Biochemist: How does an antibody grip a patch where greasy leucines and prolines lie among charged aspartates and exposed loop backbone? Covering the hydrocarbon is favorable, but any polar group stripped of water needs a new partner. The target is the carrier domain of the highly reducing polyketide synthase milA from Cordyceps militaris.

Its sequence is: DMIFRAFQTVLQKLLRLPADQPVPAEVQILDLGVDSLVAVKMRQWFLKELQVNMPVMKLIGGATVSQVVWSVVHQI

The starting antibody Fv is: VH: QVQLVQSGAEVKKPGSSVKVSCKASGGTYGYVVFSWVRQAPGQGLEYLGYIDLYDGDTNYNEKFKGRVTITADKSTSTAYMELSSLRSEDTAVYYCARSYSTRGRKKLGFHVWGQGTMVTVSS VL: DVVMTQSPLSLPVTLGQPASISCRSSQSLLDSNGFNHLNWFQQRPGQSPRRLIYKAFVRSSGVPDRFSGSGSGTDFTLKISRVEAEDVGVYYCMQSLQLPLTFGQGTKLEIK

Structural biologist: Every structure and binding change here comes from computation, with nothing measured at the bench. Numbering runs sequentially along each chain, without an antibody scheme. HC and LC mark the binder's heavy and light chains, and the parent is the best design so far.

Biochemist: So if I introduce HC Arg103Asn, LC Val58Phe and LC Ser61Tyr, does binding go down?

Structural biologist: Yes, predicted binding drops sharply. In the parent, HC Arg103 in CDR-H3 rests against target Arg16. In CDR-L2, LC Val58 meets target Leu30 and the LC Ser61 backbone hydrogen-bonds to target Gln28. The new rings may crowd that edge, but the variant cannot be placed reliably, and no mutation can be singled out.

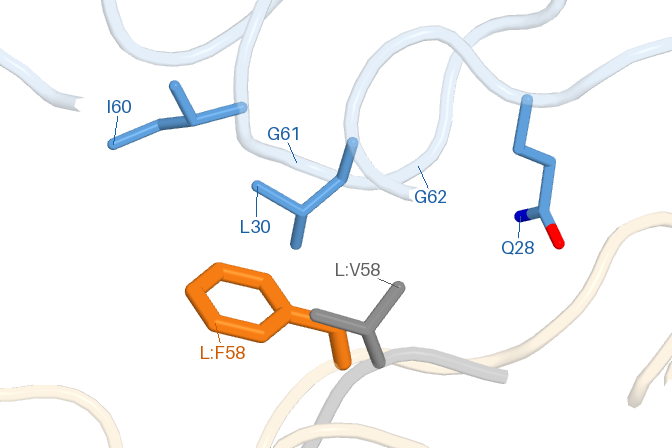
LC Val58Phe near target Gln28, Leu30 and Gly61, with the old side chain gray, the new one orange and target residues blue. These views use one predicted model apiece and draw its polar contacts as dashes; the text goes by what most predictions agree on, which may be fewer bonds.

Biochemist: Is the binder improved by HC Tyr29Gly, HC His111Lys and LC Lys55Trp?

Structural biologist: It appears not; modelled binding is far worse. HC Tyr29 in CDR-H1 lies across target Leu17, Leu32 and the Gln21 to Pro24 stretch. HC His111 in CDR-H3 grazes target Asp31, and LC Lys55 in CDR-L2 leans on target Leu30. Losing the tyrosine's broad surface is a plausible cost, though the mutations come together and yield no dependable structure.

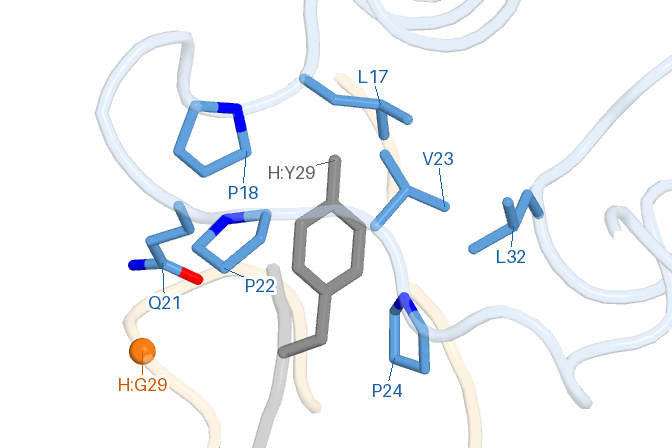
HC Tyr29Gly, overlaid on the parent's pose, with target Leu17, Gln21, Pro22, Val23 and Pro24.

Biochemist: Are HC Lys107Asn and HC His111Gly expected to increase affinity?

Structural biologist: Yes, an increase is expected, and this variant becomes the parent. Within CDR-H3, the lysine lay against target Gly33, whereas the asparagine brushes target Asp31, Leu32 and Gly33. The glycine gives up the histidine's faint touch on target Asp31. Meanwhile HC Arg105 gains a salt bridge to target Asp35, so the smaller pair may let the loop settle differently.

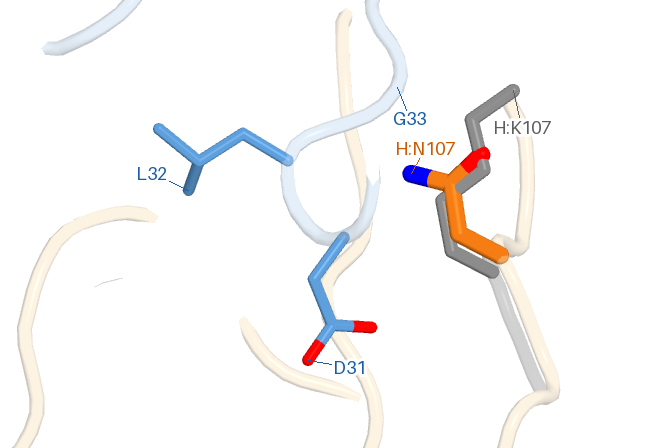
HC Lys107Asn beside target Asp31, Leu32 and Gly33.

Biochemist: How would you describe the impact of HC Asn107Arg?

Structural biologist: Negative, by the prediction, so asparagine stays. Arginine lies against target Gly33 and hydrogen-bonds to its backbone, a closer engagement than the asparagine's. However, the salt bridge from HC Arg105 to target Asp35 disappears. A long cation here may make its own contacts at a neighbor's expense.

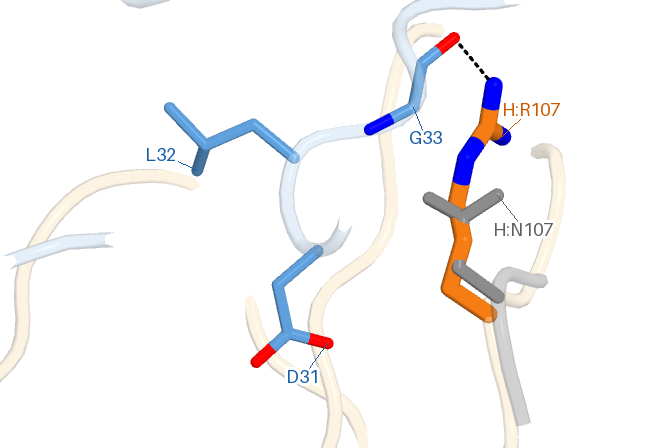
HC Asn107Arg with target Asp31, Leu32 and Gly33.

Biochemist: Would the HC Gly109Ser variant outcompete the parent?

Structural biologist: Plausibly not; they are predicted to be evenly matched, and glycine is kept. This CDR-H3 position goes from no stable contact to a hydrogen bond with target Asp31. That bond may only repay the cost of taking water away from the hydroxyl and carboxylate.

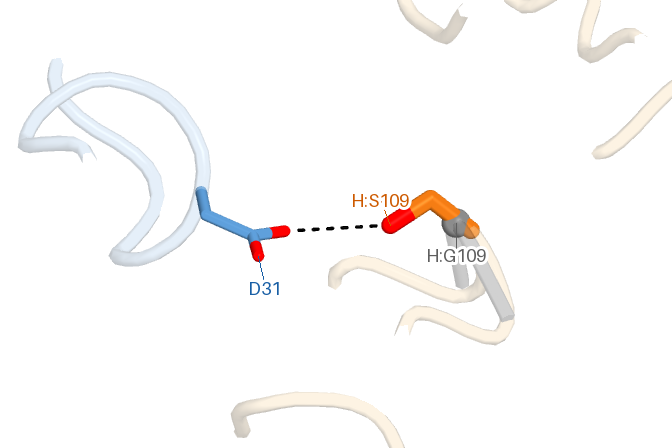
HC Gly109Ser next to target Asp31.

Biochemist: Would you classify binding after HC Phe34Tyr as increased, decreased or unchanged?

Structural biologist: Increased, as computed, and the mutation is carried forward. Neither ring at this CDR-H1 position keeps contact with the target. Yet HC Tyr31 now meets target Gln21, while HC Tyr54 in CDR-H2 reaches target Pro18 and hydrogen-bonds to the target Arg16 backbone. I infer that the added hydroxyl acts indirectly, adjusting how these loops sit.

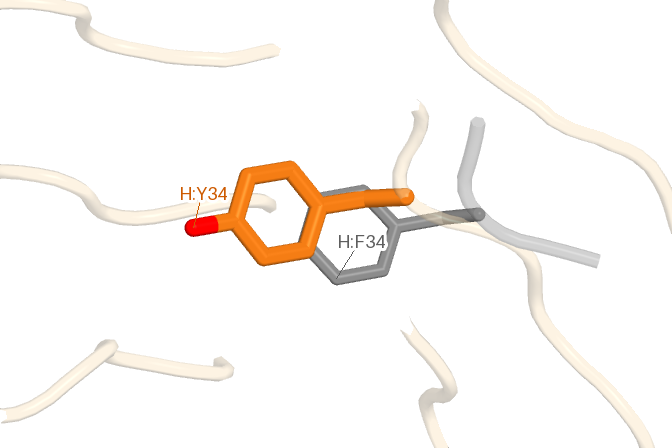
HC Phe34Tyr, with no target residue near enough to be drawn.

Biochemist: If I introduce HC Arg103Pro and HC Lys106Ile, does binding go down?

Structural biologist: No, predicted binding holds steady, and the parent stands. The arginine hydrogen-bonds to the backbone of target Leu14 and Leu15 and lies along target Leu15 and Arg16. Proline instead sits against target Arg16, bonding to it through the main chain. HC position 106 stays clear of the target either way. HC Tyr54 loses its hold, HC Tyr29 gains target Leu17, and HC Asn107 shifts its hydrogen bonding from target Leu32 to Asp31, so gains and losses may cancel.

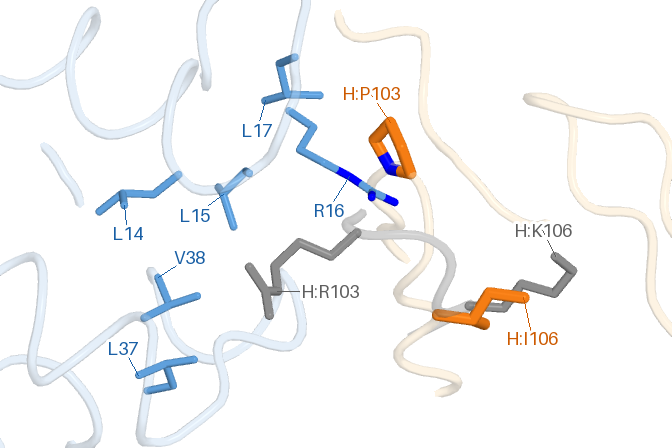
HC Arg103Pro and HC Lys106Ile with target Leu14, Leu15, Arg16 and Leu17.

Biochemist: Do HC Thr102His, LC Asn33Arg and LC Val58Leu improve the binder?

Structural biologist: Apparently not; computed binding worsens greatly. HC Thr102 in CDR-H3 nestles against target Leu15 and Leu17 while hydrogen-bonding to the target Leu32 backbone, a good use of threonine's methyl and hydroxyl. LC Asn33 in CDR-L1 contacts target Asp35, and LC Val58 contacts target Leu30. Every replacement is larger, suggesting crowding, but there is no trustworthy pose to show where.

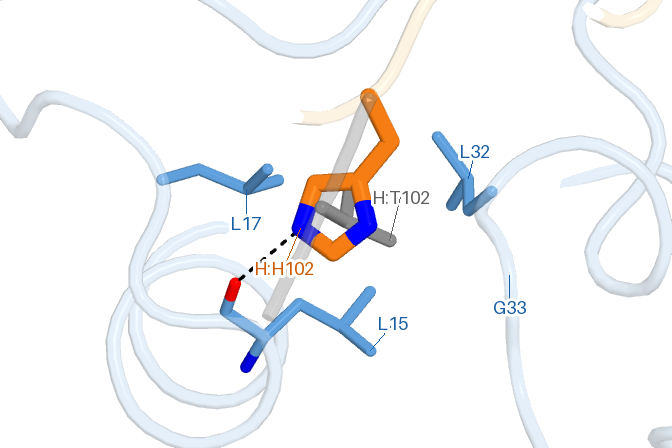
HC Thr102His among target Leu15, Leu17, Leu32 and Gly33.

Biochemist: Should we expect higher affinity from HC Val33Ile, HC Arg103Pro and LC Tyr54Val?

Structural biologist: Yes, a gain is expected, and all three enter the parent. HC position 33 in CDR-H1 has no lasting target contact before or after, and the proline again settles on target Arg16. The framework residue LC Tyr54 covered target Gln28, Leu30 and Asp31, with hydrogen bonds as well, while valine merely skims the latter two. Elsewhere HC Tyr31 gains target Asp20, HC Asn107 presses on target Asp31, and LC Asn33 hydrogen-bonds to target Asp35, though HC Tyr54 loses its bond to target Arg16. The interface may be reseating, and the credit belongs to the set.

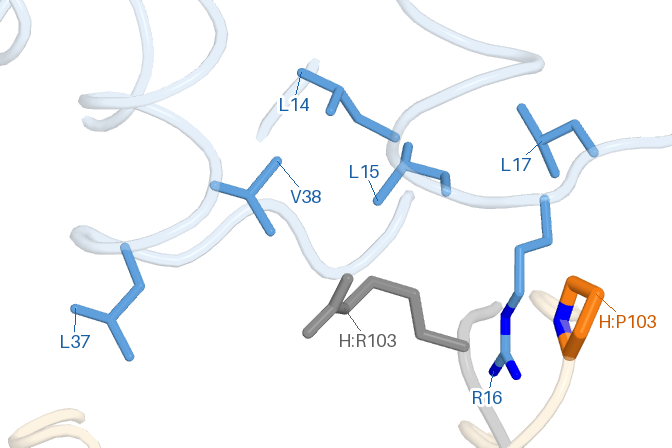
HC Arg103Pro near target Leu14, Leu15, Arg16 and Leu17.

Biochemist: What impact does LC Phe35Ile have?

Structural biologist: Most likely negligible, going by the prediction, so it is not adopted. Both side chains rest on target Asp35 from CDR-L1. LC Asn33 no longer packs against that aspartate, nor LC Val58 against target Gly61, at no evident cost. The aromatic ring seems dispensable.

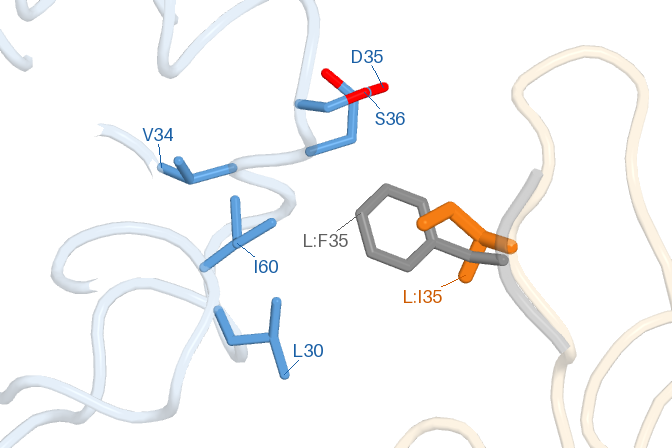
LC Phe35Ile with target Leu30, Asp35 and Ile60.

Biochemist: Would HC Gly30Ser beat the parent to the target?

Structural biologist: Probably not; they look level as modelled, and glycine remains. The backbone of this CDR-H1 residue hydrogen-bonds to target Gln21 in both. Serine adds a side-chain bond to the same glutamine, which water might serve equally well.

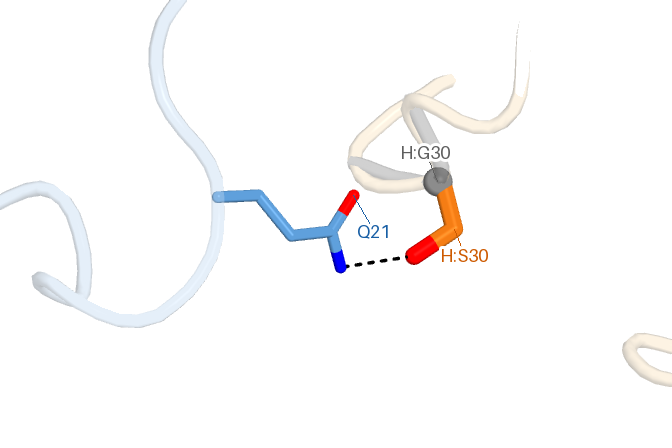
HC Gly30Ser beside target Gln21.

Biochemist: Is binding increased, decreased or unchanged with HC Thr28Ser and HC Asn107Arg?

Structural biologist: Decreased, and the predicted loss is large. HC position 28 in CDR-H1 only grazes target Gln21 with either residue. HC Asn107, however, hydrogen-bonds to the backbone of target Leu32 and Gly33 in this parent. Arginine touches target Asp31 and Gly33 without those bonds, and LC Val58 slips off target Gly61. Since arginine also hurts alone in an earlier step, it is the likelier cause.

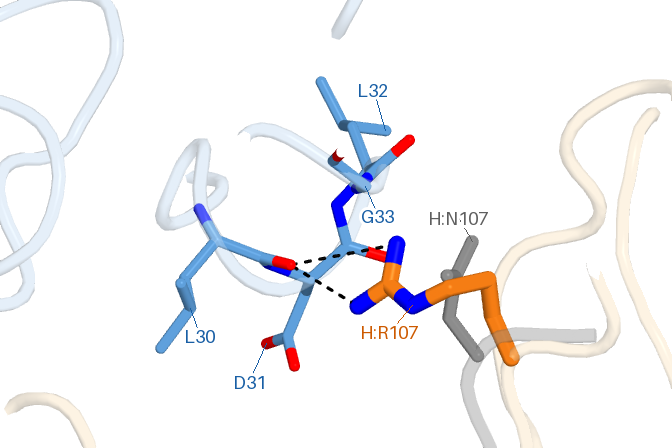
HC Asn107Arg near target Leu30, Asp31, Leu32 and Gly33.

Biochemist: So if I combine HC Gly30Ser, HC Tyr54Asp and LC Val54Tyr, does binding fall?

Structural biologist: Yes, it is predicted to fall. The serine, neutral alone, keeps the backbone bond to target Gln21. The restored LC tyrosine recovers its contacts with target Gln28, Leu30 and Asp31. But HC Asp54 abandons target Pro18, HC Tyr31 loses target Asp20, and HC Tyr29 loses target Val23. A carboxylate is a poor substitute for a ring against proline, although this step cannot separate that from the LC change.

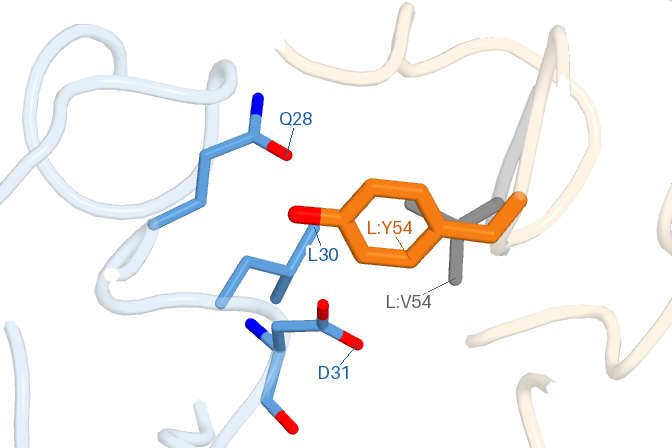
LC Val54Tyr with target Gln28, Leu30 and Asp31.

Biochemist: Is the binder improved by LC Arg59Gln and LC Ser61Gln?

Structural biologist: It appears not; computed binding is about the same, and the parent is retained. Both CDR-L2 positions hydrogen-bond to target Gln28 through their backbones before and after, which may explain the tolerance. LC Gln61 also lies against target Gln28 and Thr64, without apparent benefit.

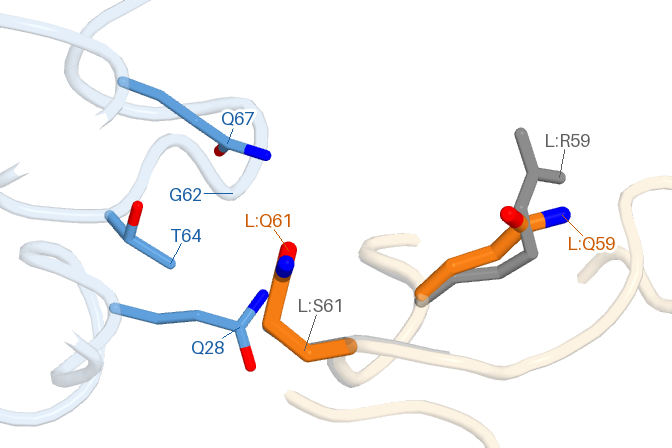
LC Arg59Gln and LC Ser61Gln near target Gln28, Gly62 and Thr64.

Biochemist: Are HC Tyr29Trp and LC Asn33Lys expected to raise affinity?

Structural biologist: No, a large decrease is expected. Tryptophan keeps most of the tyrosine's partners but trades target Pro22 for Leu17, and HC Tyr31 stops packing against target Asp20. Lysine still touches target Asp35 but lacks the asparagine's hydrogen bond, so an opposite charge does not guarantee a salt bridge. Either mutation could be responsible.

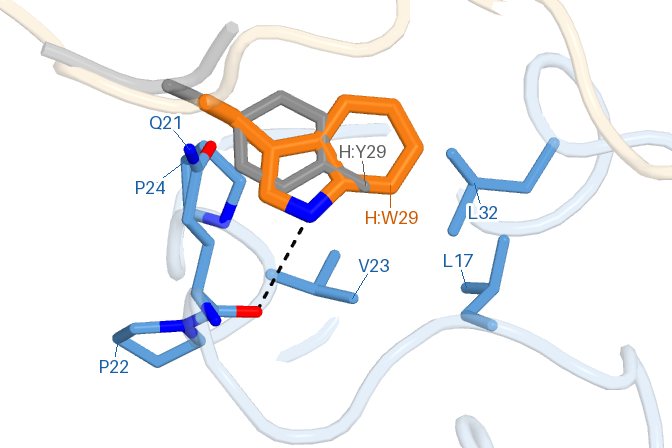
HC Tyr29Trp with target Leu17, Gln21, Pro22, Val23 and Pro24.

Biochemist: How would you describe the impact of HC Thr102Tyr, HC Pro103Tyr and HC Asn107Thr?

Structural biologist: Strongly negative, the prediction suggests. In the parent, HC Thr102 and HC Asn107 both bond to the target Leu32 backbone, and HC Pro103 meets target Arg16. Bulky rings and a shortened polar side chain could spoil that close fit, but the variant finds no convincing placement, so this remains inference.

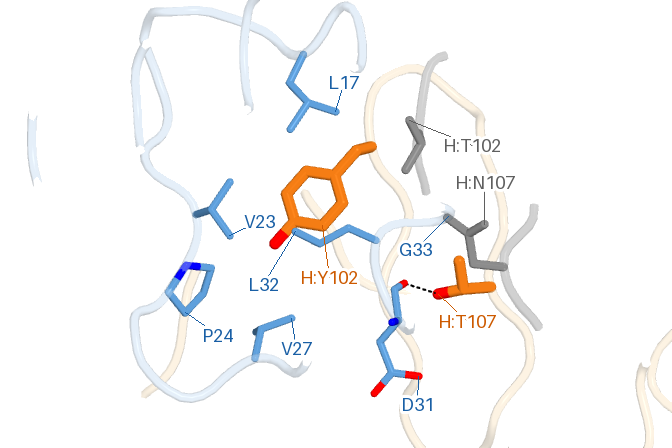
HC Thr102Tyr and HC Asn107Thr with target Leu17, Asp31, Leu32 and Gly33.

Biochemist: Would the HC Tyr100Ser variant outcompete the parent?

Structural biologist: No, it is predicted to lose by a wide margin. This CDR-H3 tyrosine covers target Val27, Asp31 and Leu32, and with serine no well-defined complex emerges. Because the mutation comes alone, the loss traces to this position, presumably because serine is too small and polar to cover the valine and leucine.

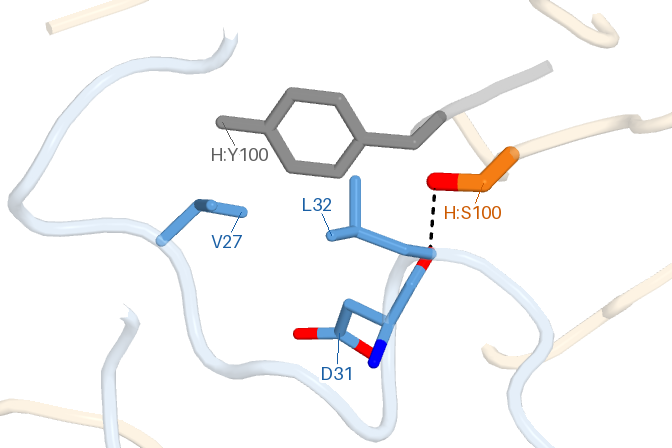
HC Tyr100Ser beside target Val27, Asp31 and Leu32.

Biochemist: How would you classify binding with LC Phe35Leu and LC Ser60Glu?

Structural biologist: Decreased, as modelled. Leucine keeps the contact with target Asp35, and glutamate in CDR-L2, like serine, only skims target Gln28. Although LC Val54 gains target Leu30, the backbones of LC Arg59 and LC Ser61 release target Gln28. I suspect the glutamate between them, since isoleucine is tolerated at LC position 35, but it is never tried alone.

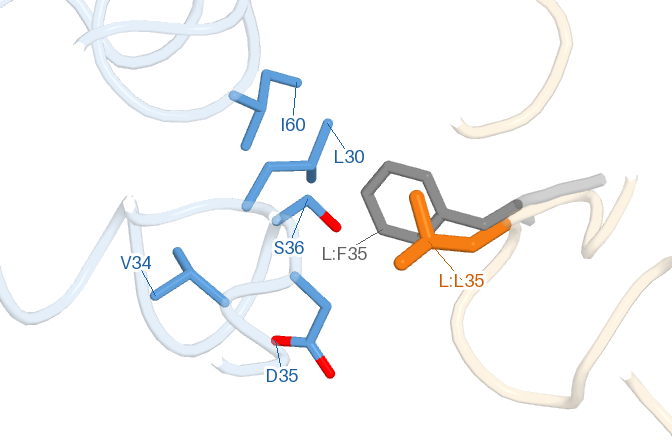
LC Phe35Leu near target Leu30, Asp35 and Ile60.

Biochemist: Which design ranks highest overall?

Structural biologist: The one carrying HC Val33Ile, HC Phe34Tyr, HC Arg103Pro, HC Lys107Asn, HC His111Gly and LC Tyr54Val. It is predicted to bind far better than the start, with a confidently modelled interface.

Its sequence is: VH: QVQLVQSGAEVKKPGSSVKVSCKASGGTYGYVIYSWVRQAPGQGLEYLGYIDLYDGDTNYNEKFKGRVTITADKSTSTAYMELSSLRSEDTAVYYCARSYSTPGRKNLGFGVWGQGTMVTVSS VL: DVVMTQSPLSLPVTLGQPASISCRSSQSLLDSNGFNHLNWFQQRPGQSPRRLIVKAFVRSSGVPDRFSGSGSGTDFTLKISRVEAEDVGVYYCMQSLQLPLTFGQGTKLEIK

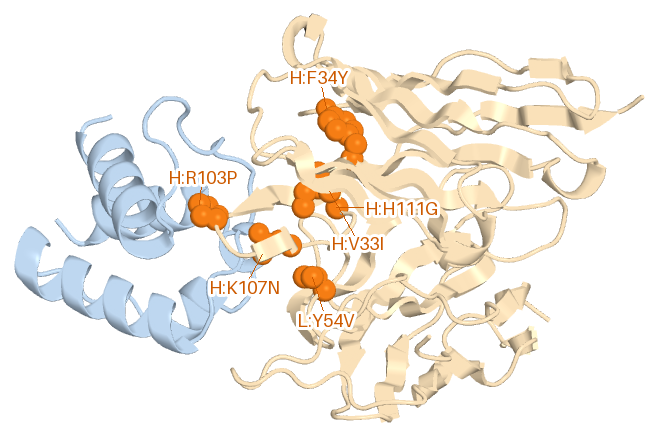
The whole final complex, with the target pale blue, the binder pale orange and side chains that differ from the start as orange spheres.

Biochemist: So what does this target want from a binder?

Structural biologist: The predictions favor tyrosines over its nonpolar patches. The clearest case is HC Tyr100 on target Val27 and Leu32, with less direct support for HC Tyr29 along target Gln21 to Pro24, and HC Tyr31 and HC Tyr54 at target Pro18. Tyrosine also helps at HC position 34, away from the contact surface.

They favor compact polar residues at close quarters: HC Thr102 and HC Asn107 on the backbone around target Leu32, and LC Asn33 at target Asp35. LC Arg51 pairs with target Asp31, while CDR-L2 covers target Leu30 and offers its backbone to target Gln28.

They disfavor serine at HC position 100, arginine at HC position 107, and combinations that replace HC Tyr29, enlarge HC Thr102 or LC Val58, or detach CDR-L2 from target Gln28. Added serine hydrogen bonds bring no predicted gain, so judge a mutation by how the whole interface sits afterward as well as by the contacts it makes itself.